Substitutions in a minibinder against an Omnitrophica nucleotidyltransferase domain

The target, a nucleotidyltransferase domain-containing protein from an Omnitrophica bacterium: MVGGIKGLKEAYLFGSYASNKMDSSSDIDLLAIGTHSVLELQRVIAKLQKDTGREFNVTNLSPKEFEAKKKDKGHFINSVFKTKIIRLV

The starting binder, 89 residues long: SFRKAVIAVLLAEILGVDEDRRREVVEEAEEDASGEGIREFAREVRRNPGLARLLAEHPLARDFARRAARQYGEELEVEFLDAIRRAAQ

Predicted structure:
Amino acid sequence: MVGGIKGLKEAYLFGSYASNKMDSSSDIDLLAIGTHSVLELQRVIAKLQKDTGREFNVTNLSPKEFEAKKKDKGHFINSVFKTKIIRLV
Amino acid sequence: SFRKAVIAVLLAEILGVDEDRRREVVEEAEEDASGEGIREFAREVRRNPGLARLLAEHPLARDFARRAARQYGEELEVEFLDAIRRAAQ
């Protein structure tokens, strides 16, 4: 078994379209849902930022928080899923 | 864009452990492959040792990008592999 973050249940890329950044320097927007260590994920992301030269914007939610925010009409999370996304995990 | 496709595969490889999920990400990423995008990405890999090293260290993302390049020409595939090989030295 290679790779993976313990407790990470779902992860999504959502595009520069949602952030209104359309050029080659656009940030990478990642939504991470789970009981994972935010610090462990951040260490992985920091290395990726260094190696790719791109900024990553990571939103971390527990599964409980994710379900609660989905019920909150108008919350940013709901607009993410109305746009193009890529499910990673 | 092809860069987004490669980064999506890379992230799935690094963050996930489920081979079926990884395969689905690759299949989705193949829809974004284009000759112009692949050529631009190959030039980026040549100019960015960090990115080249990431591809050298992550066979799923590397093989995705290599296969996409080969679809547009053996010379492009060779250029891509050469850039990665240089970073491994």
């Amino acid at each position: 078994m290679v790779g993976g973050i313990k407790g990470l249940k779902e992860a999504y890329l959502f595009g520069s379209y949602a952030s209104n950044k359309m050029d080659s320097s656009s940030d990478i927007d990642l939504l991470a849902i789970g009981t994972h260590s935010v610090l462990e994920l951040q260490r992985v992301i920091a290395k990726l930022q260094k190696d790719t030269g791109r900024e990553f914007n990571v939103t971390n939610l527990s599964p409980k928080e994710f379900e609660a925010k989905k019920k909150d009409k108008g919350h940013f999370i709901n607009s993410v899923f109305k746009t193009k996304i890529i499910r990673l995990v | 864009s092809f860069r987004k496709a490669v980064i999506a595969v890379l992230l799935a490889e690094i963050l996930g452990v489920d081979e079926d999920r990884r395969r689905e990400v690759v299949e989705e990423a193949e829809e974004d492959a284009s000759g112009e995008g692949i050529r631009e990405f190959a030039r980026e890999v040549r100019r960015n040792p960090g990115l080249a090293r990431l591809l050298a260290e992550h066979p799923l993302a590397r093989d995705f990008a290599r296969r996409a390049a080969r679809q547009y020409g053996e010379e492009l595939e060779v250029e891509f592999l050469d850039a990665i090989r240089r970073a491994a030295q």

The site on the target combines hydrophobic strand residues (L13, I28, L30, F56, I86, L88, V89) with a helix carrying L41, V44, K47, L48, D51 and T52. Nearby lie the G3–I5 loop, Y17, and the positive charges of R54 and R87. The binder meets this surface mainly with helix 1, joined by helices 2 and 4. Every structure and binding outcome here comes from computation, with nothing measured. Each step is compared with the parent sequence, meaning the best design up to that point.

With L54→P, the binder is predicted to hold the target more loosely. The helix 4 leucine rests against target L48 and D51, whereas proline reaches only D51. Backbone hydrogen bonds from binder I14 to target G4 and from binder L51 to target D51 also disappear, despite some new packing elsewhere. Proline lacks an amide hydrogen and may distort the helix. The substitution is dropped.

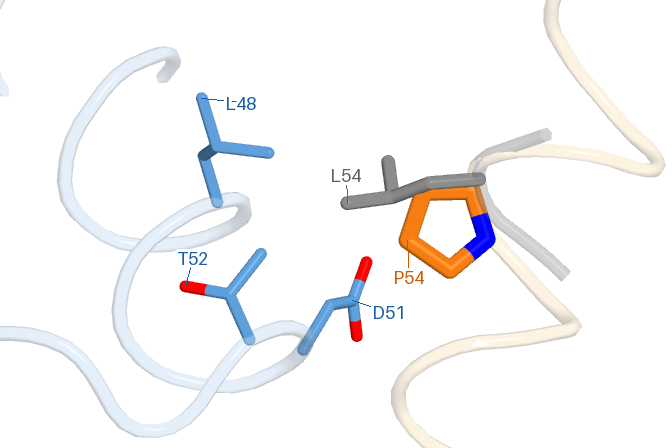
L54→P beside target L48, D51 and T52, with the old side chain in gray, the new one in orange and target residues in blue. Throughout, dashed lines are the polar contacts of just the one model drawn; the text counts only contacts that most of the models share.

It seems that I14→S + L15→I + R21→M, placed in the parent sequence, is very unfavorable to predicted binding. In the parent, binder I14 and L15 form backbone hydrogen bonds with target G4 and I5, I14 also covers target L48, and R21 lies along target R87, L88 and V89. The variant cannot be placed reliably on the target and is discarded. Serine would leave L48 poorly covered, but the three changes cannot be separated.

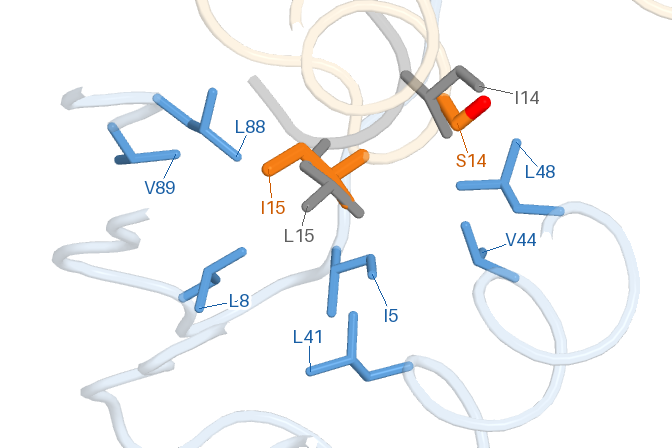
L15→I and I14→S near target I5, L8, V44 and L48.

For K4→R + L11→F + E13→D + E44→F, computed affinity falls sharply, and no trustworthy bound arrangement emerges. Of the original residues, K4 and E13 only graze the target and E44 makes no lasting contact. Binder L11, however, sits among target L13, F56 and L88. A rigid aromatic ring may not fit there, which makes L11→F the likeliest suspect, though an unproven one. The parent stays.

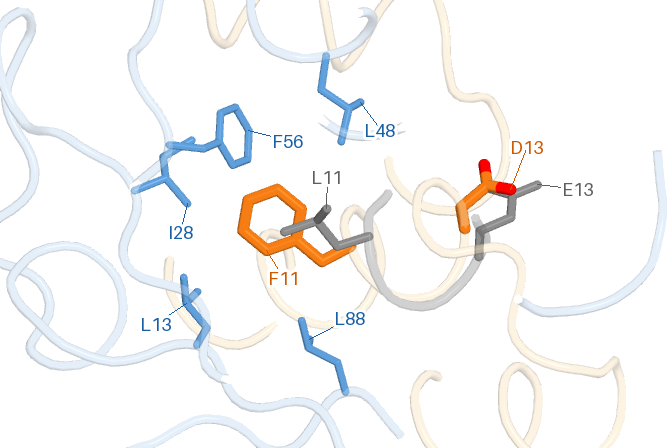
L11→F and E13→D, with target L13, I28, L48, F56 and L88.

The K4→I + L10→N + R53→K variant loses predicted affinity. Isoleucine leans on target Y17, which the lysine only brushed. Asparagine keeps the faint contact of binder L10 with target L48, and position 53 gives up its weak touch on target D51. Several contacts form elsewhere, while binder L54 comes away from target L48. A polar asparagine beside that leucine is a plausible cost, but the contacts do not settle it. None of the three is kept.

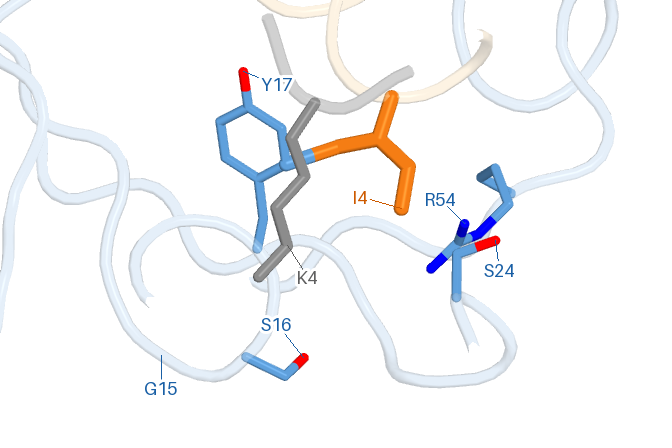
K4→I near target S16, Y17 and R54.

The sequence containing L10→I + L11→R + L15→I + R21→Q is predicted to bind far more loosely, with no dependable complex. These positions normally face target L48, the L13–F56–L88 cluster, I5 and the R87–V89 stretch, respectively. Arginine at 11 would bring a charge into hydrophobic surroundings, a likely problem, although it arrives with three other changes. The set is dropped.

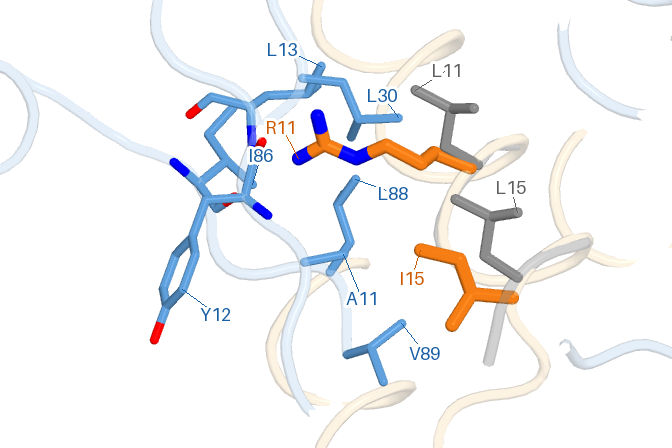
L11→R and L15→I laid onto the earlier design's pose, with target L13, L30, I86, L88 and V89.

With K4→D, the binder is expected to hold the target about as tightly as the parent sequence does. Where lysine skimmed target S16 and Y17, aspartate lies against Y17, hydrogen-bonds to it through the backbone, and forms a salt bridge with target R54. These attractive contacts bring no clear gain, perhaps because pairing polar groups barely repays the cost of removing their water. K4 stays.

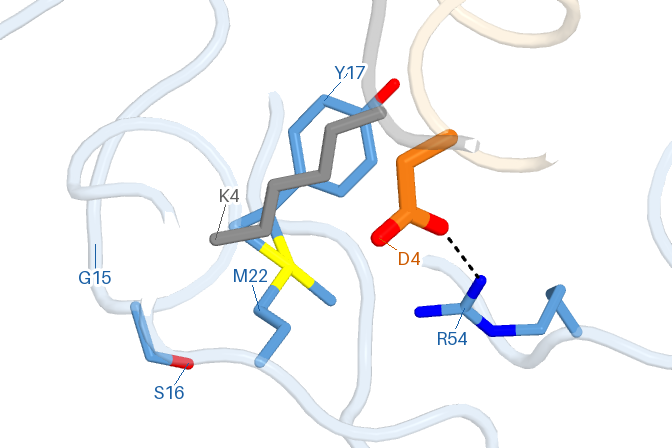
K4→D beside target Y17 and R54.

R22→D appears unfavorable to modelled binding. Neither residue makes a consistent contact with the target from this helix 2 position, and the only difference at the interface is a new contact between binder A12 and target L88. The contacts do not explain the loss. R22 is retained.

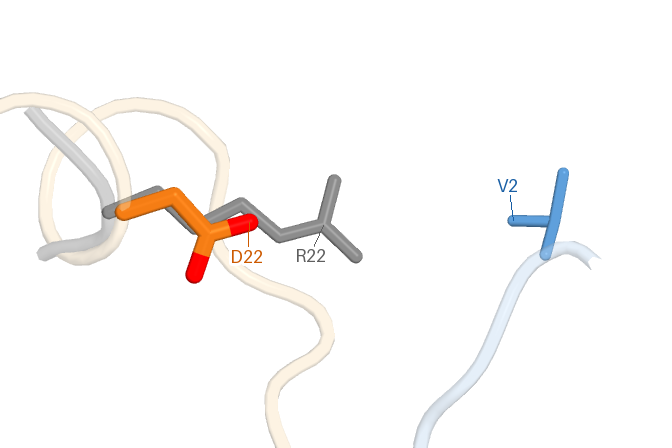
R22→D, shown with target V2.

The predicted affinity of the L15→I + R22→S + E28→W variant decreases. Isoleucine replaces the backbone hydrogen bond to target I5 with side-chain packing against target I5, L8, L88 and V89. Tryptophan settles on target I86, which glutamate only skimmed, and position 22 remains out of contact. Meanwhile binder I7 loses target I28, and binder L11 loses target F56. The local gains may come at the price of a poorer seat for helix 1, and the parent stays.

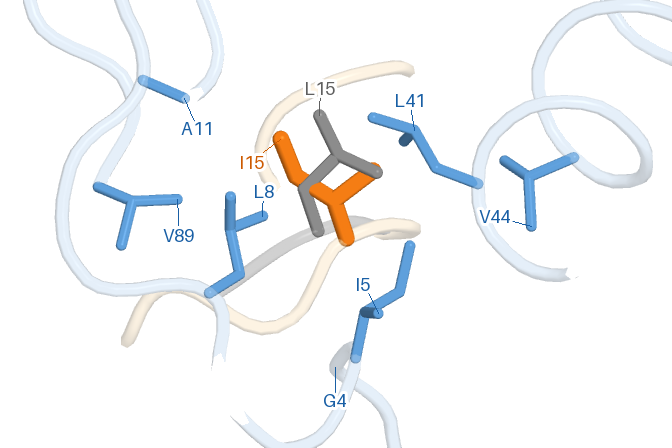
L15→I among target I5, L8, L41, V44 and V89.

The R3→L variant gains predicted affinity. The arginine near the start of helix 1 lay against target S24 and R54, putting two positive charges close together. Leucine keeps the contact with R54 without the charge, and its backbone hydrogen-bonds to target Y17. Binder I7 gains target T52 and F56, and binder L11 gains target L48. Relief of repulsion probably lets the helix settle more closely. This variant becomes the parent sequence.

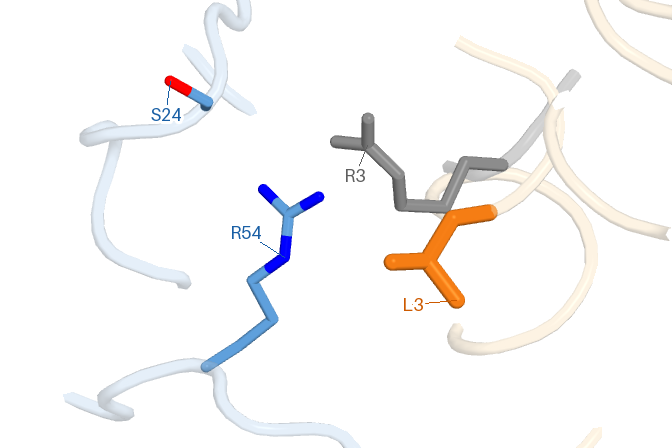
R3→L beside target S24 and R54.

The sequence containing I7→V + R22→A + E44→K + E57→D binds more loosely in the prediction. Valine keeps target I28, T52 and F56 but no longer reaches Y17. The shorter aspartate at 57 loses the salt bridge to target K47, and binder L51 and L54 both lose contacts with target D51. Positions 22 and 44 are marginal before and after. A loosened helix 4 may contribute, but no substitution is isolated and none is kept.

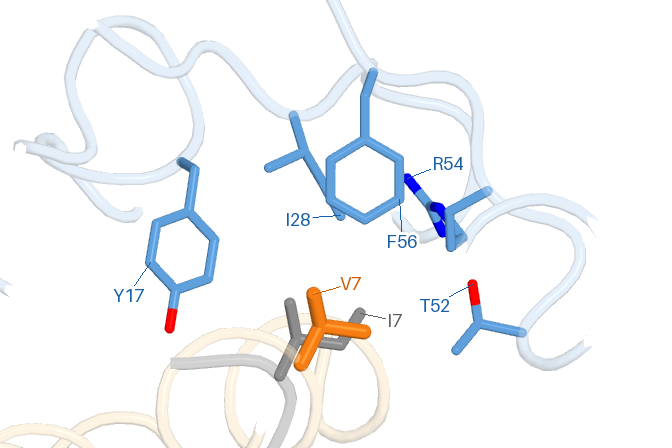
I7→V with target Y17, I28, T52, R54 and F56.

With I14→M + E28→R + H58→Y, the binder is predicted to grip the target more tightly. Methionine gives up the backbone hydrogen bond to target G4 but spreads across target V44, K47 and L48, where isoleucine covered only L48. Arginine at 28 improves on a faint contact by lying against target K84 and I86 and hydrogen-bonding to the I85 backbone, despite sharing the charge of K84. Tyrosine at 58 reaches target M1, whereas histidine had no regular partner. Binder L10 also gains target L48, while L11 loses target F56. Broader coverage may explain the shared gain, and all three substitutions enter the parent sequence.

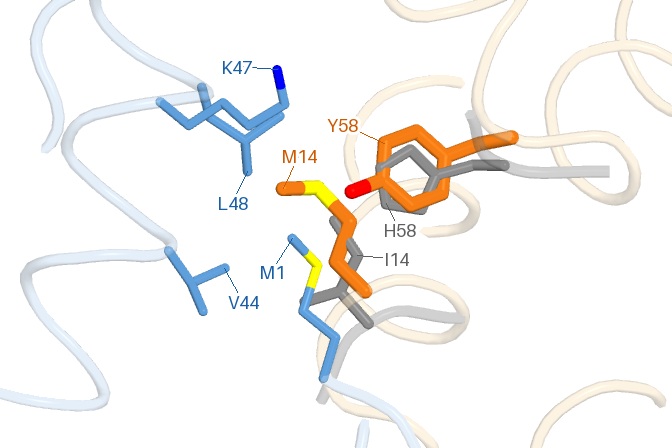
I14→M and H58→Y with target M1, V44, K47 and L48.

It seems that L15→K is strongly unfavorable to predicted binding. In this parent, the leucine nestles against target I5 and V44 and forms a backbone hydrogen bond with target G4. With lysine, no credible bound position is found. This lone change suggests that the hydrophobic patch cannot accommodate a charged group, so L15 stays.

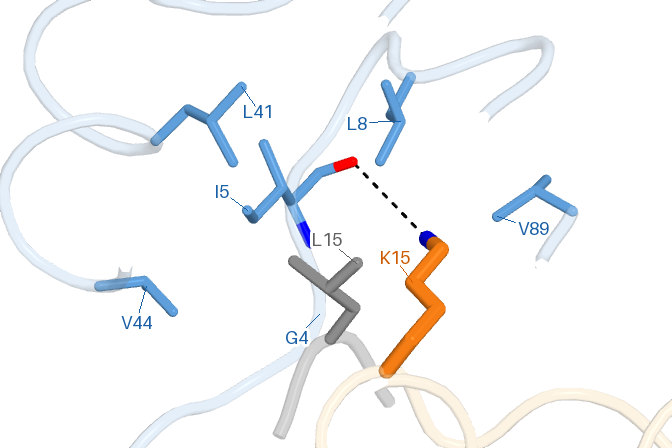
L15→K among target G4, I5, L8, L41 and V44.

For L3→A + M14→L + D32→G, computed affinity decreases. Alanine hardly reaches target R54, leucine at 14 keeps target V44 and L48 but loses K47, and glycine removes the salt bridge from binder D32 to target K84. Binder L10 and L15 also lose contact with target L48 and V44, respectively. Each substitution shortens a side chain, and glycine may destabilize helix 2 as well, so the cost could be spread among them. The parent is unchanged.

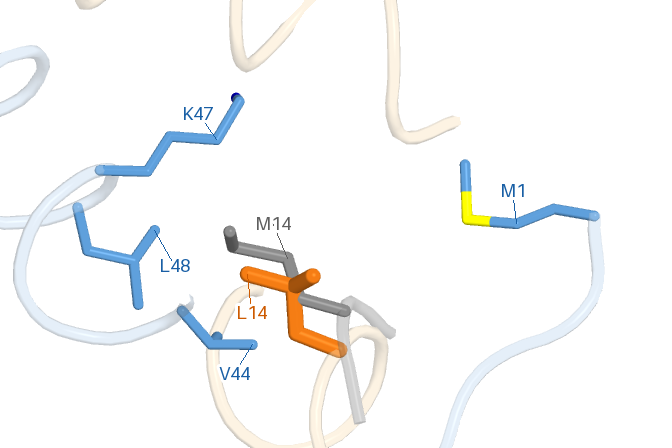
M14→L with target V44, K47 and L48.

The I7→A + G16→S + V17→S + D32→R variant gains modelled affinity. Alanine retains target T52 but gives up I28 and F56. In the loop after helix 1, S16 hydrogen-bonds to the backbone of target L88, where glycine only brushed the target's N-terminus, and position 17 remains peripheral. Arginine at 32 trades the salt bridge with target K84 for hydrogen bonds to the backbone of target Y17 and A18, and lies along Y17 and N20. Binder A8 moves from target I86 to Y17, and L11 gains target L30 and F56. The smaller residue at 7 may let L11 sit deeper while the new hydrogen bonds steady the binder, but credit belongs to the group. All four are carried forward.

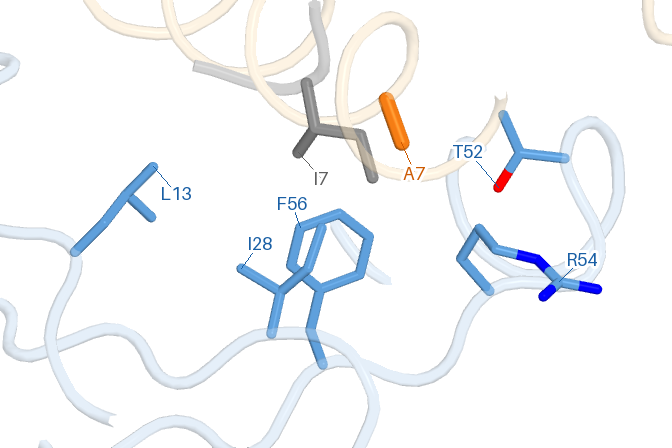
I7→A with target L13, I28, T52, R54 and F56.

The sequence containing A5→K + L10→V + A29→R + E31→Q is expected to bind much more loosely. Valine only grazes target L48, which leucine covered. Positions 5 and 31 lose their light contacts with target Y17 and N20, and position 29 swaps a faint touch on Y17 for packing against target I86. Despite gains on helix 4, binder A7, A8 and L11 lose target T52, Y17 and L30, respectively. Helix 1 seems to have shifted, though the responsible substitution is unclear. The set is dropped.

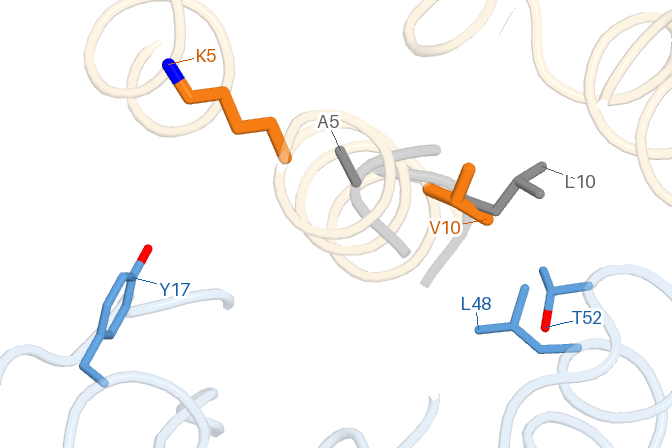
L10→V and A5→K with target Y17, L48 and T52.

With L11→R, the binder is predicted to hold the target far more loosely, and it has no reliable placement. The leucine is surrounded by target L30, L48, F56 and L88, which offer arginine no compensating charge. Burying that charge is the likely penalty, and this single substitution supports the suspicion raised when it came in a group. L11 stays.

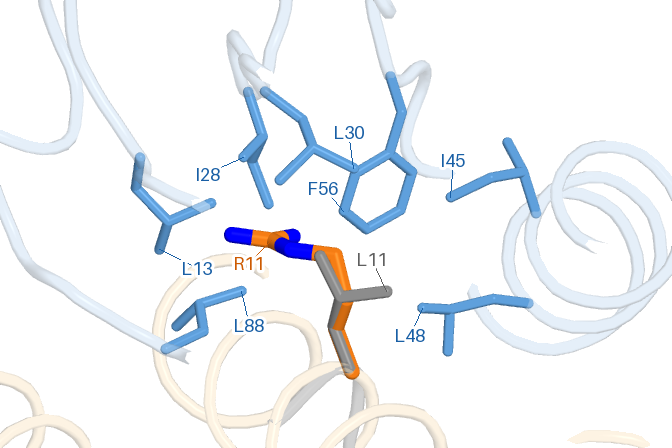
L11→R laid onto the earlier design's pose, among target L30, L48, F56 and L88.

The best design carries R3→L + I7→A + I14→M + G16→S + V17→S + E28→R + D32→R + H58→Y. It is predicted to bind far better than the starting binder, and its modelled interface is a confident one.

The final sequence: SFLKAVAAVLLAEMLSSDEDRRREVVERAEERASGEGIREFAREVRRNPGLARLLAEYPLARDFARRAARQYGEELEVEFLDAIRRAAQ

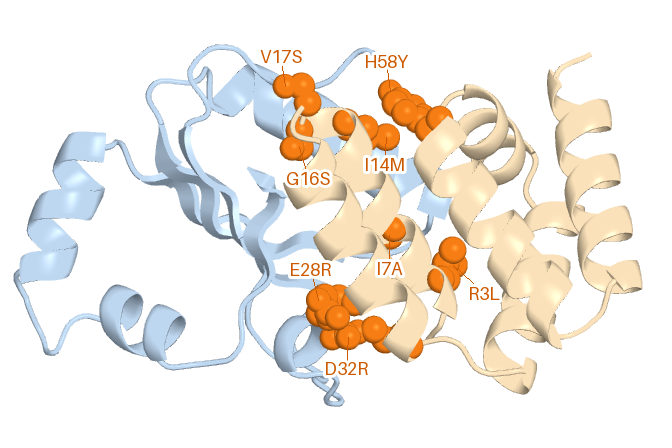
The whole final complex, with the target in pale blue, the binder in pale orange and side chains that differ from the start as orange spheres.

Against this target, the predictions favor a hydrophobic face on binder helix 1. Leucine at 11 fills the space among target L30, L48, F56 and L88, and leucine at 15 meets target I5, L8 and L41. Leucine at 10 and methionine at 14 cover the target helix around L48, alanine suffices at 7 in the final context, and an uncharged leucine at 3 suits the neighborhood of target R54. At the rim, the favored design uses S16 and R32 to hydrogen-bond to the target backbone, R28 to lie on target I86, and L54 to rest against target K47 and D51. The support for positions 7, 10, 14, 16, 28 and 32 comes only from grouped substitutions.

The predictions argue most strongly against a positive charge at binder position 11 or 15, and also against arginine at 3, proline at 54 and aspartate at 22. Extra contacts alone, such as the salt bridge from an aspartate at 4, do not guarantee better predicted binding.